# Designing a minibinder against a disulfide oxidoreductase

Target disulfide oxidoreductase: MAKSIMFTIYGAKQKCASCVHLPSALDTKEWLEAALIRKFPQAPLEFHYVDIDEPQSSDEKQRLAAAILNEEYFYPLVVLNGEVVAEGNPNLKMIAEKVEAILA

Starting 83-residue minibinder: SEAARQAELAQFQRWGRMQVRKIAGSKMQLEDIKRDLREAIRRGDSRGEIEKLRRIVRKSEKIIANVKEIKAINQEFVEEIAN

The predicted pose of the binder on its target:
């Protein structure tokens, strides 16, 4: 079976009036998806989005969503195969290195 | 196809414009937070409150640096797709 490379991006609705002009967590997810597909066009990449304000389907998702709501992490939070690899704005170089290690 | 290439180019150009706005907005917010920190120090707020503000300043600076890097990478994609 091919190795699965699963990204889960955690984000929230923007609630701050002064933040209406800034990219959403969903915009960050979409950019990261396009960038990684461009760098790894043959890799089995999967992308999922979790709204931290909604009920969660698993204990892990609920734990991470709660951590973001308690300001333990900046969002958007990027999780690769269960490992937190970025908070706030992703570092694409570092994330790409982790993908390369999985494909190796 | 040329239509697919132009659509991809337009999408990365849109993200580039959003990244410019995020950098500008984040810099303005950072200056506000730095002012809040200076005022907290002047008021003699608790060490814990001051350290909380210092951490927010440091995280905000890292976020701005990361968005600048993303913008540079995004521009490379724009140039590759356009040429």
């Amino acid at each position: 079976m091919a190795k699965s490379i699963m990204f889960t991006i955690y984000g929230a609705k923007q609630k701050c009036a002064s933040c209406v002009h800034l990219p959403s967590a969903l915009d960050t997810k979409e950019w990261l998806e396009a960038a990684l597909i461009r760098k790894f066009p043959q890799a089995p990449l999967e992308f999922h989005y979790v709204d931290i304000d909604e009920p969660q389907s698993s204990d892990e998702k609920q734990r991470l969503a709660a951590a973001i709501l308690n300001e333990e992490y900046f969002y958007p939070l990027v999780v690769l195969n269960g490992e937190v690899v970025a908070e706030g704005n992703p570092n694409l170089k570092m994330i790409a290195e982790k993908v390369e290690a999985i494909l190796a | 196809s040329e239509a697919a290439r132009q659509a991809e180019l337009a999408q990365f150009q849109r993200w580039g414009r959003m990244q410019v706005r995020k950098i500008a907005g984040s810099k303005m917010q950072l200056e506000d937070i730095k002012r809040d920190l200076r005022e907290a120090i002047r008021r003699g707020d608790s060490r814990g409150e001051i350290e909380k503000l210092r951490r927010i300043v440091r995280k905000s600076e890292k976020i701005i640096a990361n968005v600048k890097e993303i913008k540079a990478i995004n521009q490379e994609f724009v140039e590759e797709i356009a040429n």

The target site combines helical residues, including Trp31, Ala34, Ala35 and Arg38, with loops around Pro23, Phe74 and Asn89. The binder faces it with helices 1 and 2.

All structures and outcomes here are computed, and none comes from a measurement. Each step changes the binder and is compared with the parent sequence, the best design up to that point.

## Step 1: p.Asp36Arg

What does reversing this charge in helix 1 do?

Result: The change is predicted to strengthen binding and joins the parent sequence. Asp36 has no lasting target contact, whereas Arg36 forms a salt bridge with target Glu71, suggesting that positive charge suits this acidic loop. Binder Ile33 and Ile56 also gain contact with target Phe74.

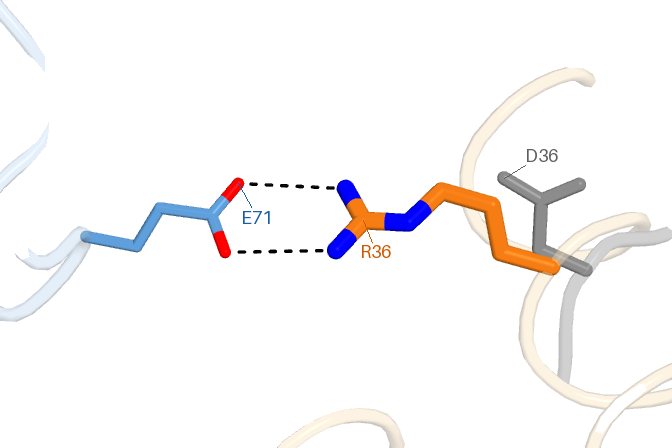
The p.Asp36Arg change beside target Glu71, with the old side chain gray, the new one orange and the target blue. These views use one predicted model apiece and draw its polar contacts as dashes; the text goes by what most predictions agree on, which may be fewer bonds.

## Step 2: p.Gln29Met + p.Glu69His

How do methionine in helix 1 and histidine in helix 2 fare?

Result: The pair is predicted to be deleterious and is dropped. Position 29 trades target Phe74 for a glancing contact with Leu22, while His69 sits closer against target Asn91 than glutamate does. Binder Ser60 also leaves Phe74, so uncovering that ring may be the cost.

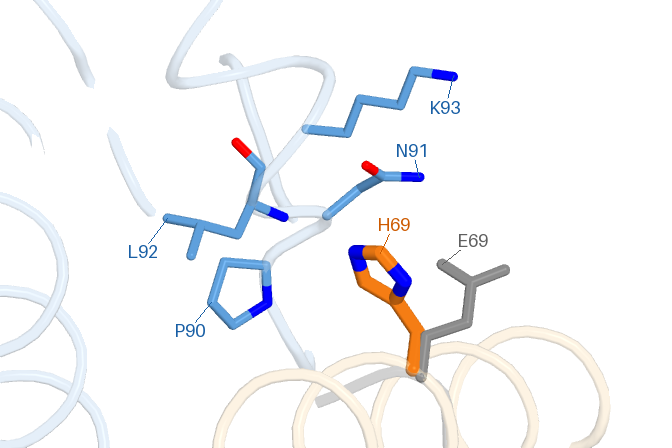
The p.Glu69His change with target Pro90, Asn91, Leu92 and Lys93.

## Step 3: p.Lys22Phe

What happens when a ring replaces this helix 1 lysine?

Result: This is predicted to weaken binding, so Lys22 stays. Phenylalanine keeps contact with target Leu22 and Pro23 and adds His21, but cannot reproduce lysine's hydrogen bonds to target Asn89 and the Gly88 backbone. Those bonds probably matter more than the added surface.

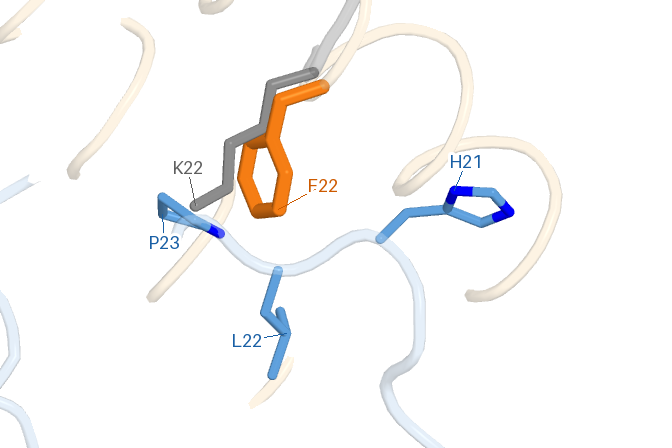
The p.Lys22Phe change with target His21, Leu22 and Pro23.

## Step 4: p.Lys22Gln

How does a neutral amide compare there?

Result: Glutamine is predicted to be harmful and is not kept. It hydrogen-bonds to target Asp27 instead of Gly88 and Asn89, the binder shifts, and binder Arg36 loses its salt bridge. Polarity alone seems insufficient.

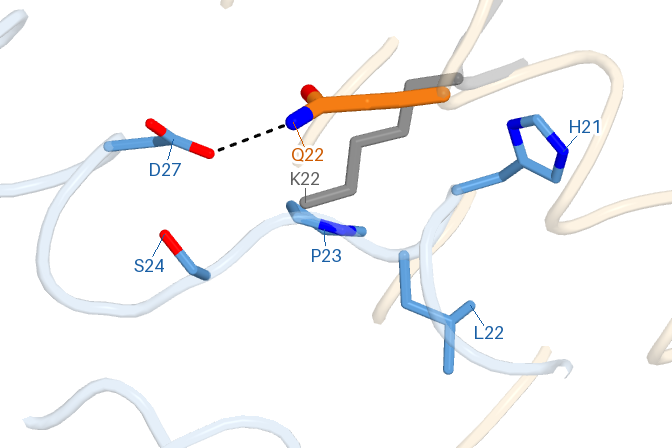
The p.Lys22Gln change with target His21, Pro23 and Asp27.

## Step 5: p.Trp15Phe + p.Ile56Met

What follows from a smaller ring in helix 1 and an unbranched side chain in helix 2?

Result: Together they are predicted to strengthen binding greatly, and both enter the parent sequence. Phe15 retains tryptophan's contacts with target Glu30, Trp31 and Ala34. Met56 keeps target Phe74 and also reaches Glu71, perhaps through its flexibility. Binder Asn66 gains a hydrogen bond to the target Pro90 backbone. Neither change can be credited alone.

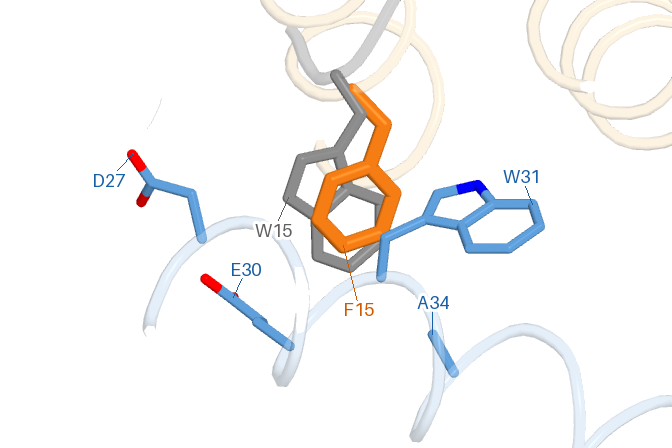
The p.Trp15Phe change with target Asp27, Glu30, Trp31 and Ala34.

## Step 6: p.Gln19Phe

What does exchanging this helix 1 amide for a ring do?

Result: The exchange is predicted to be deleterious, and the parent sequence stands. Gln19 only grazes target Trp31, whereas Phe19 rests against it, as binder Met18 now does. These added contacts do not explain the outcome.

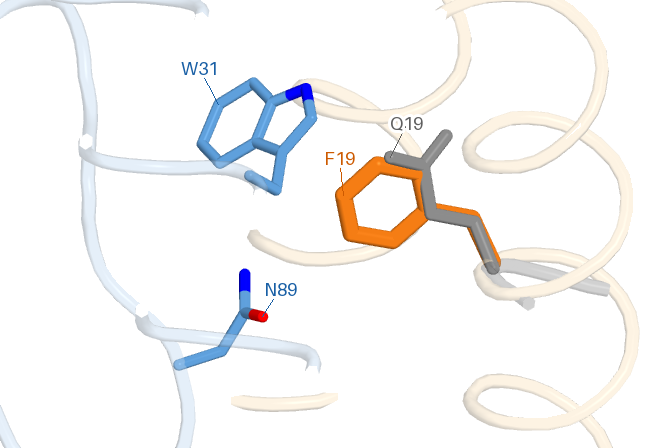
The p.Gln19Phe change with target Trp31 and Asn89.

## Step 7: p.Gln29Leu + p.Phe77Trp

How do leucine in helix 1 and a larger ring in helix 2 compare?

Result: They are predicted to weaken binding, and neither is kept. Leu29 still meets target Phe74, and Trp77 adds target Lys39 to Ala35, Arg38 and Leu92. Losses elsewhere may outweigh this: binder Met18 leaves target Pro23, and binder Asn66 loses its bond to target Pro90.

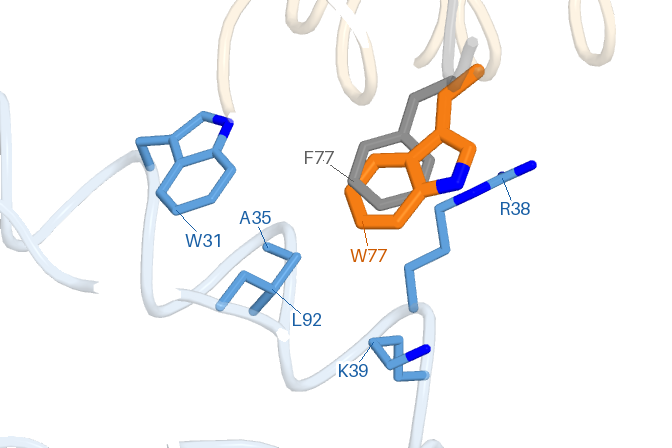
The p.Phe77Trp change with target Ala35, Arg38, Lys39 and Leu92.

## Step 8: p.Met18Leu + p.Ile63Tyr

What comes of branching in helix 1 and a phenol in helix 2?

Result: The combination is predicted to be very harmful and is dropped. Leu18 keeps target Asp27 but loses Pro23. Tyr63 retains target Phe74 and Gly88 and adds hydrogen bonds to Glu87 and Asn89, yet binder Lys22 and Asn66 lose bonds to the target backbone. The new bonds may not repay those displaced.

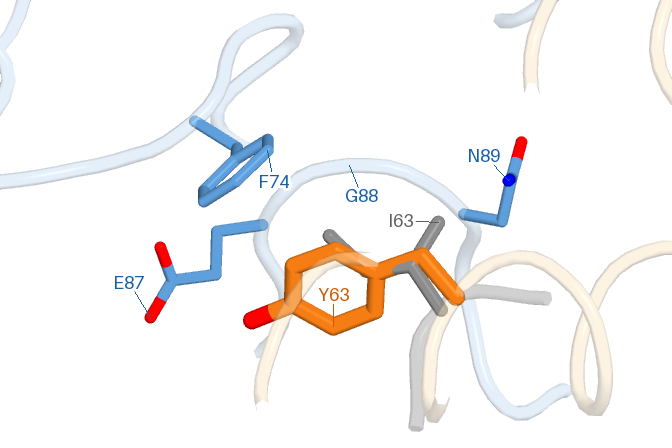
The p.Ile63Tyr change with target Phe74, Glu87, Gly88 and Asn89.

## Step 9: p.Lys22Leu + p.Ile63Gln

What if helix 1 loses a charge while helix 2 gains an amide?

Result: This is predicted to weaken binding sharply, so the parent sequence stands. Leu22 touches target Pro23 and Asn89 without lysine's hydrogen bonds, while Gln63 keeps target Phe74 and Gly88 and bonds through its backbone to Asn89. Given steps 3 and 4, losing lysine probably contributes.

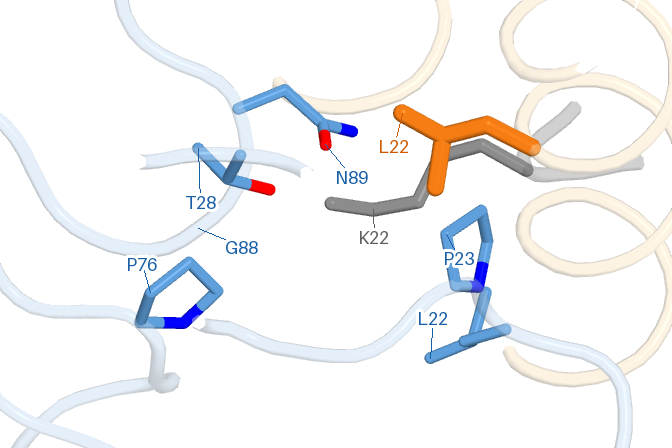
The p.Lys22Leu change with target Pro23, Gly88 and Asn89.

## Step 10: p.Lys22Tyr + p.Ser60Tyr

How does a tyrosine in each helix fare?

Result: The pair is predicted to be strongly deleterious and is discarded. Tyr22 bonds to target Lys15 and Asp27 instead of Gly88 and Asn89, and position 60 moves from target Phe74 to Leu22. The binder shifts, possibly to accommodate the bulk, and its Gln29 and Ile33 also leave Phe74.

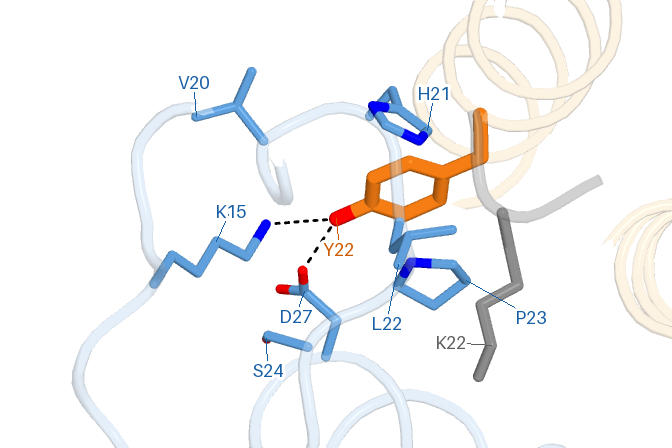
The p.Lys22Tyr change with target Lys15, His21, Leu22, Pro23 and Asp27.

## Step 11: p.Glu8Asp + p.Gln19Ile + p.Ile81Lys

What do a shorter acid and an isoleucine in helix 1 do alongside lysine in helix 2?

Result: The trio is predicted to weaken binding greatly and is dropped. Asp8 loses glutamate's salt bridge to target Arg38, and Lys81 replaces a nonpolar contact with a like charge near that arginine. Ile19, like glutamine, only brushes target Trp31. Lost attraction and added repulsion are plausible causes, though neither is isolated.

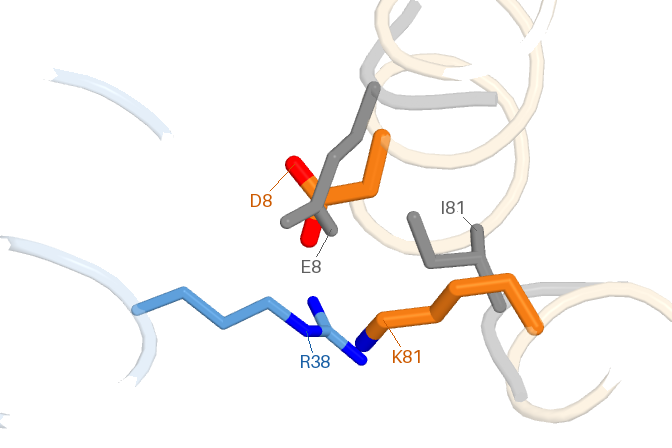
The p.Ile81Lys and p.Glu8Asp changes with target Arg38.

## Step 12: p.Met28Ser + p.Gln29Met

What happens when these helix 1 neighbours change together?

Result: The effect is predicted to be neutral, and the parent sequence is retained. Neither residue at 28 engages the target steadily, and Met29 preserves contact with target Phe74, although binder Ser60 loses it.

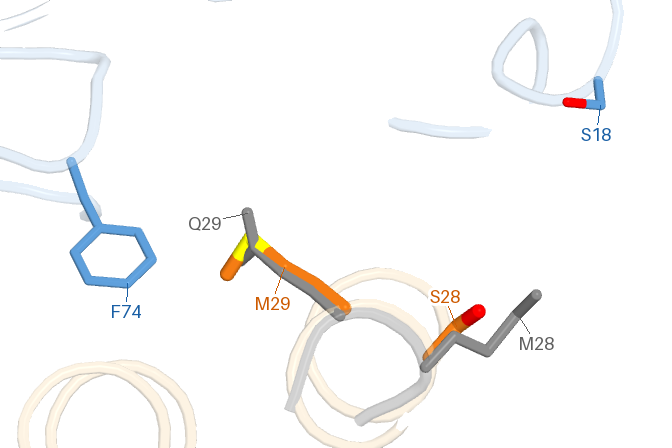
The p.Gln29Met and p.Met28Ser changes with target Ser18 and Phe74.

## Step 13: p.Asn66Asp + p.Phe77Asp

How do two aspartates in helix 2 fare?

Result: They are predicted to be highly harmful and are not kept. Asp66 bonds to target Asn91 instead of the Asn89 and Pro90 backbone. Asp77 gains a salt bridge with target Arg38 but gives up the ring's packing against Ala35, Arg38 and Leu92. Charge pairing apparently cannot offset the combined losses.

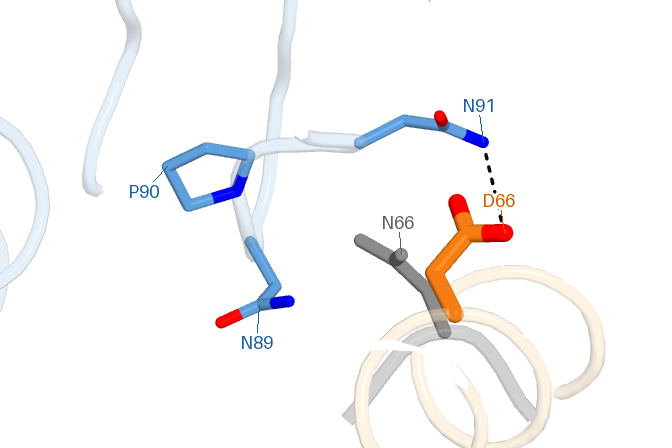
The p.Asn66Asp change with target Asn89, Pro90 and Asn91.

## Step 14: p.Asn66His

What does histidine do in place of this helix 2 amide?

Result: Histidine is predicted to weaken binding, so Asn66 stays. The ring merely skims target Asn89 and Asn91, and the backbone hydrogen bonds disappear. The compact amide probably fits this loop better.

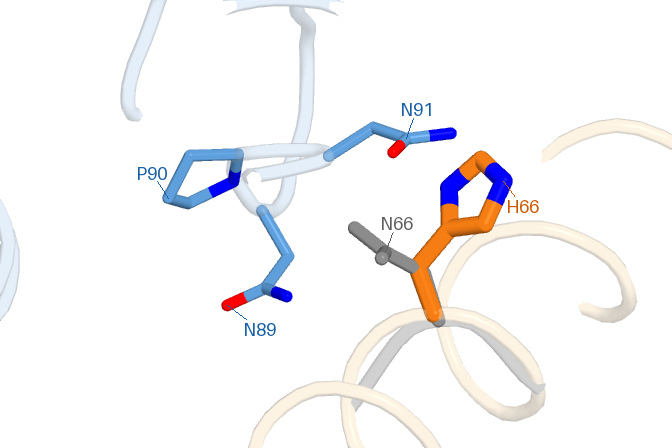
The p.Asn66His change with target Asn89, Pro90 and Asn91.

## Step 15: p.Gln19Phe + p.Met28Leu + p.Ile70Asp

What comes of two nonpolar replacements in helix 1 and an acid in helix 2?

Result: The set is predicted to be beneficial, and all three are carried forward. Phe19 lies more fully against target Trp31, while position 28 still lacks a steady partner. Ile70 touches target Trp31 and Leu92; Asp70 keeps Trp31 and hydrogen-bonds to target Asn89 and the Leu92 backbone, although binder Asn66 loses its bonds to the target backbone. Because Phe19 alone is predicted to be harmful, Asp70 is a plausible contributor, but no variant isolates it.

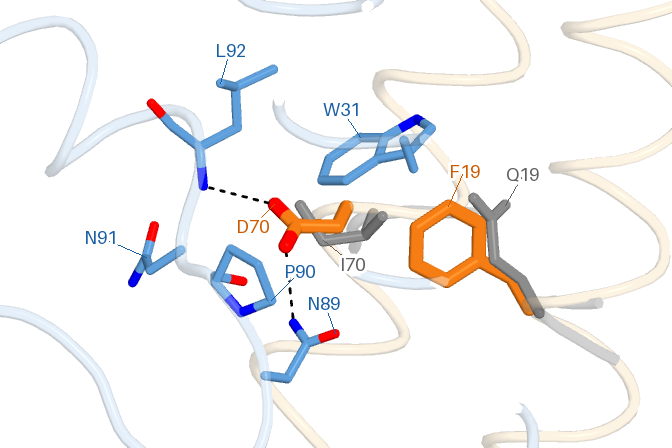
The p.Ile70Asp and p.Gln19Phe changes with target Trp31, Asn89 and Leu92.

## Step 16: p.Phe12Lys

What happens when a charge replaces this helix 1 ring?

Result: Lysine is predicted to be severely deleterious, so Phe12 stays. The ring covers target Ala34 and Ala35, whereas lysine scarcely reaches Ala34. Binder Asn74 also loses its hydrogen bond to target Trp31. The small alanines likely offer a surface suited to a broad nonpolar partner.

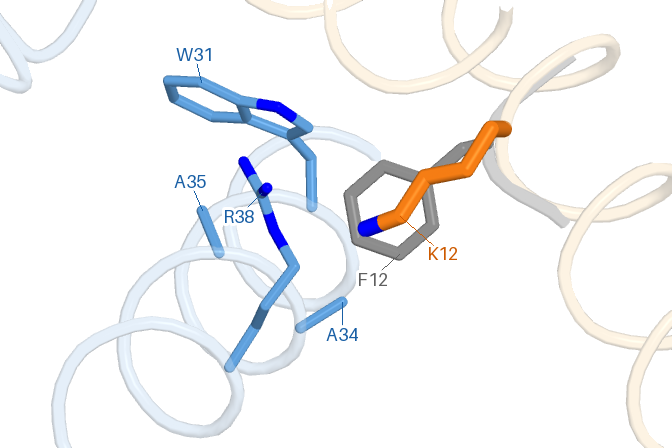
The p.Phe12Lys change with target Trp31, Ala34, Ala35 and Arg38.

## The resulting design

The best design, from step 15, carries p.Trp15Phe + p.Gln19Phe + p.Met28Leu + p.Asp36Arg + p.Ile56Met + p.Ile70Asp. It is predicted to bind far better than the start, with a confidently modelled interface.

Final sequence: SEAARQAELAQFQRFGRMFVRKIAGSKLQLEDIKRRLREAIRRGDSRGEIEKLRRMVRKSEKIIANVKEDKAINQEFVEEIAN

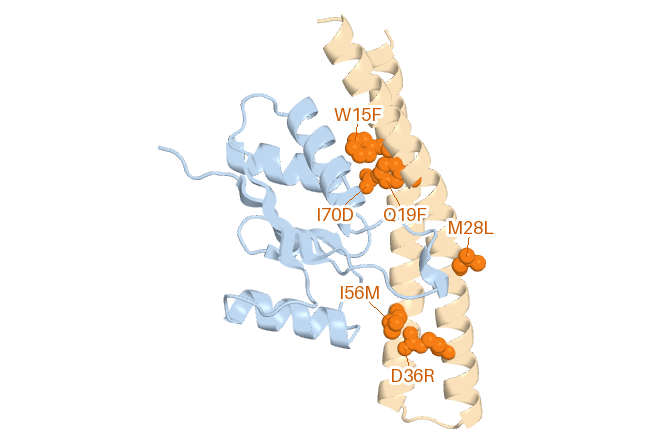
The whole final complex, with the target pale blue, the binder pale orange and side chains that differ from the start as orange spheres.

## What this target wants from a binder

Along the target helix bearing Trp31, the predictions favor nonpolar cover from binder Phe12, Phe15 and Phe77, with binder Glu8, Glu80 and Ile81 around target Arg38. At the loop bearing target Glu71 and Phe74, they favor a positive Arg36 on the binder and nonpolar contacts from its Ile33, Met56 and Ile63. Target Gly88 to Leu92 appears to suit well-placed polar groups: binder Lys22, Asn66 and, in the combination tested, Asp70.

The predictions disfavor replacing binder Lys22 or Asn66, or putting lysine at 12. Combined changes also caution against a shorter acid at 8, positive charge at 81, aspartate at 77 and tyrosine at 60 or 63. Extra contact alone does not ensure stronger predicted binding.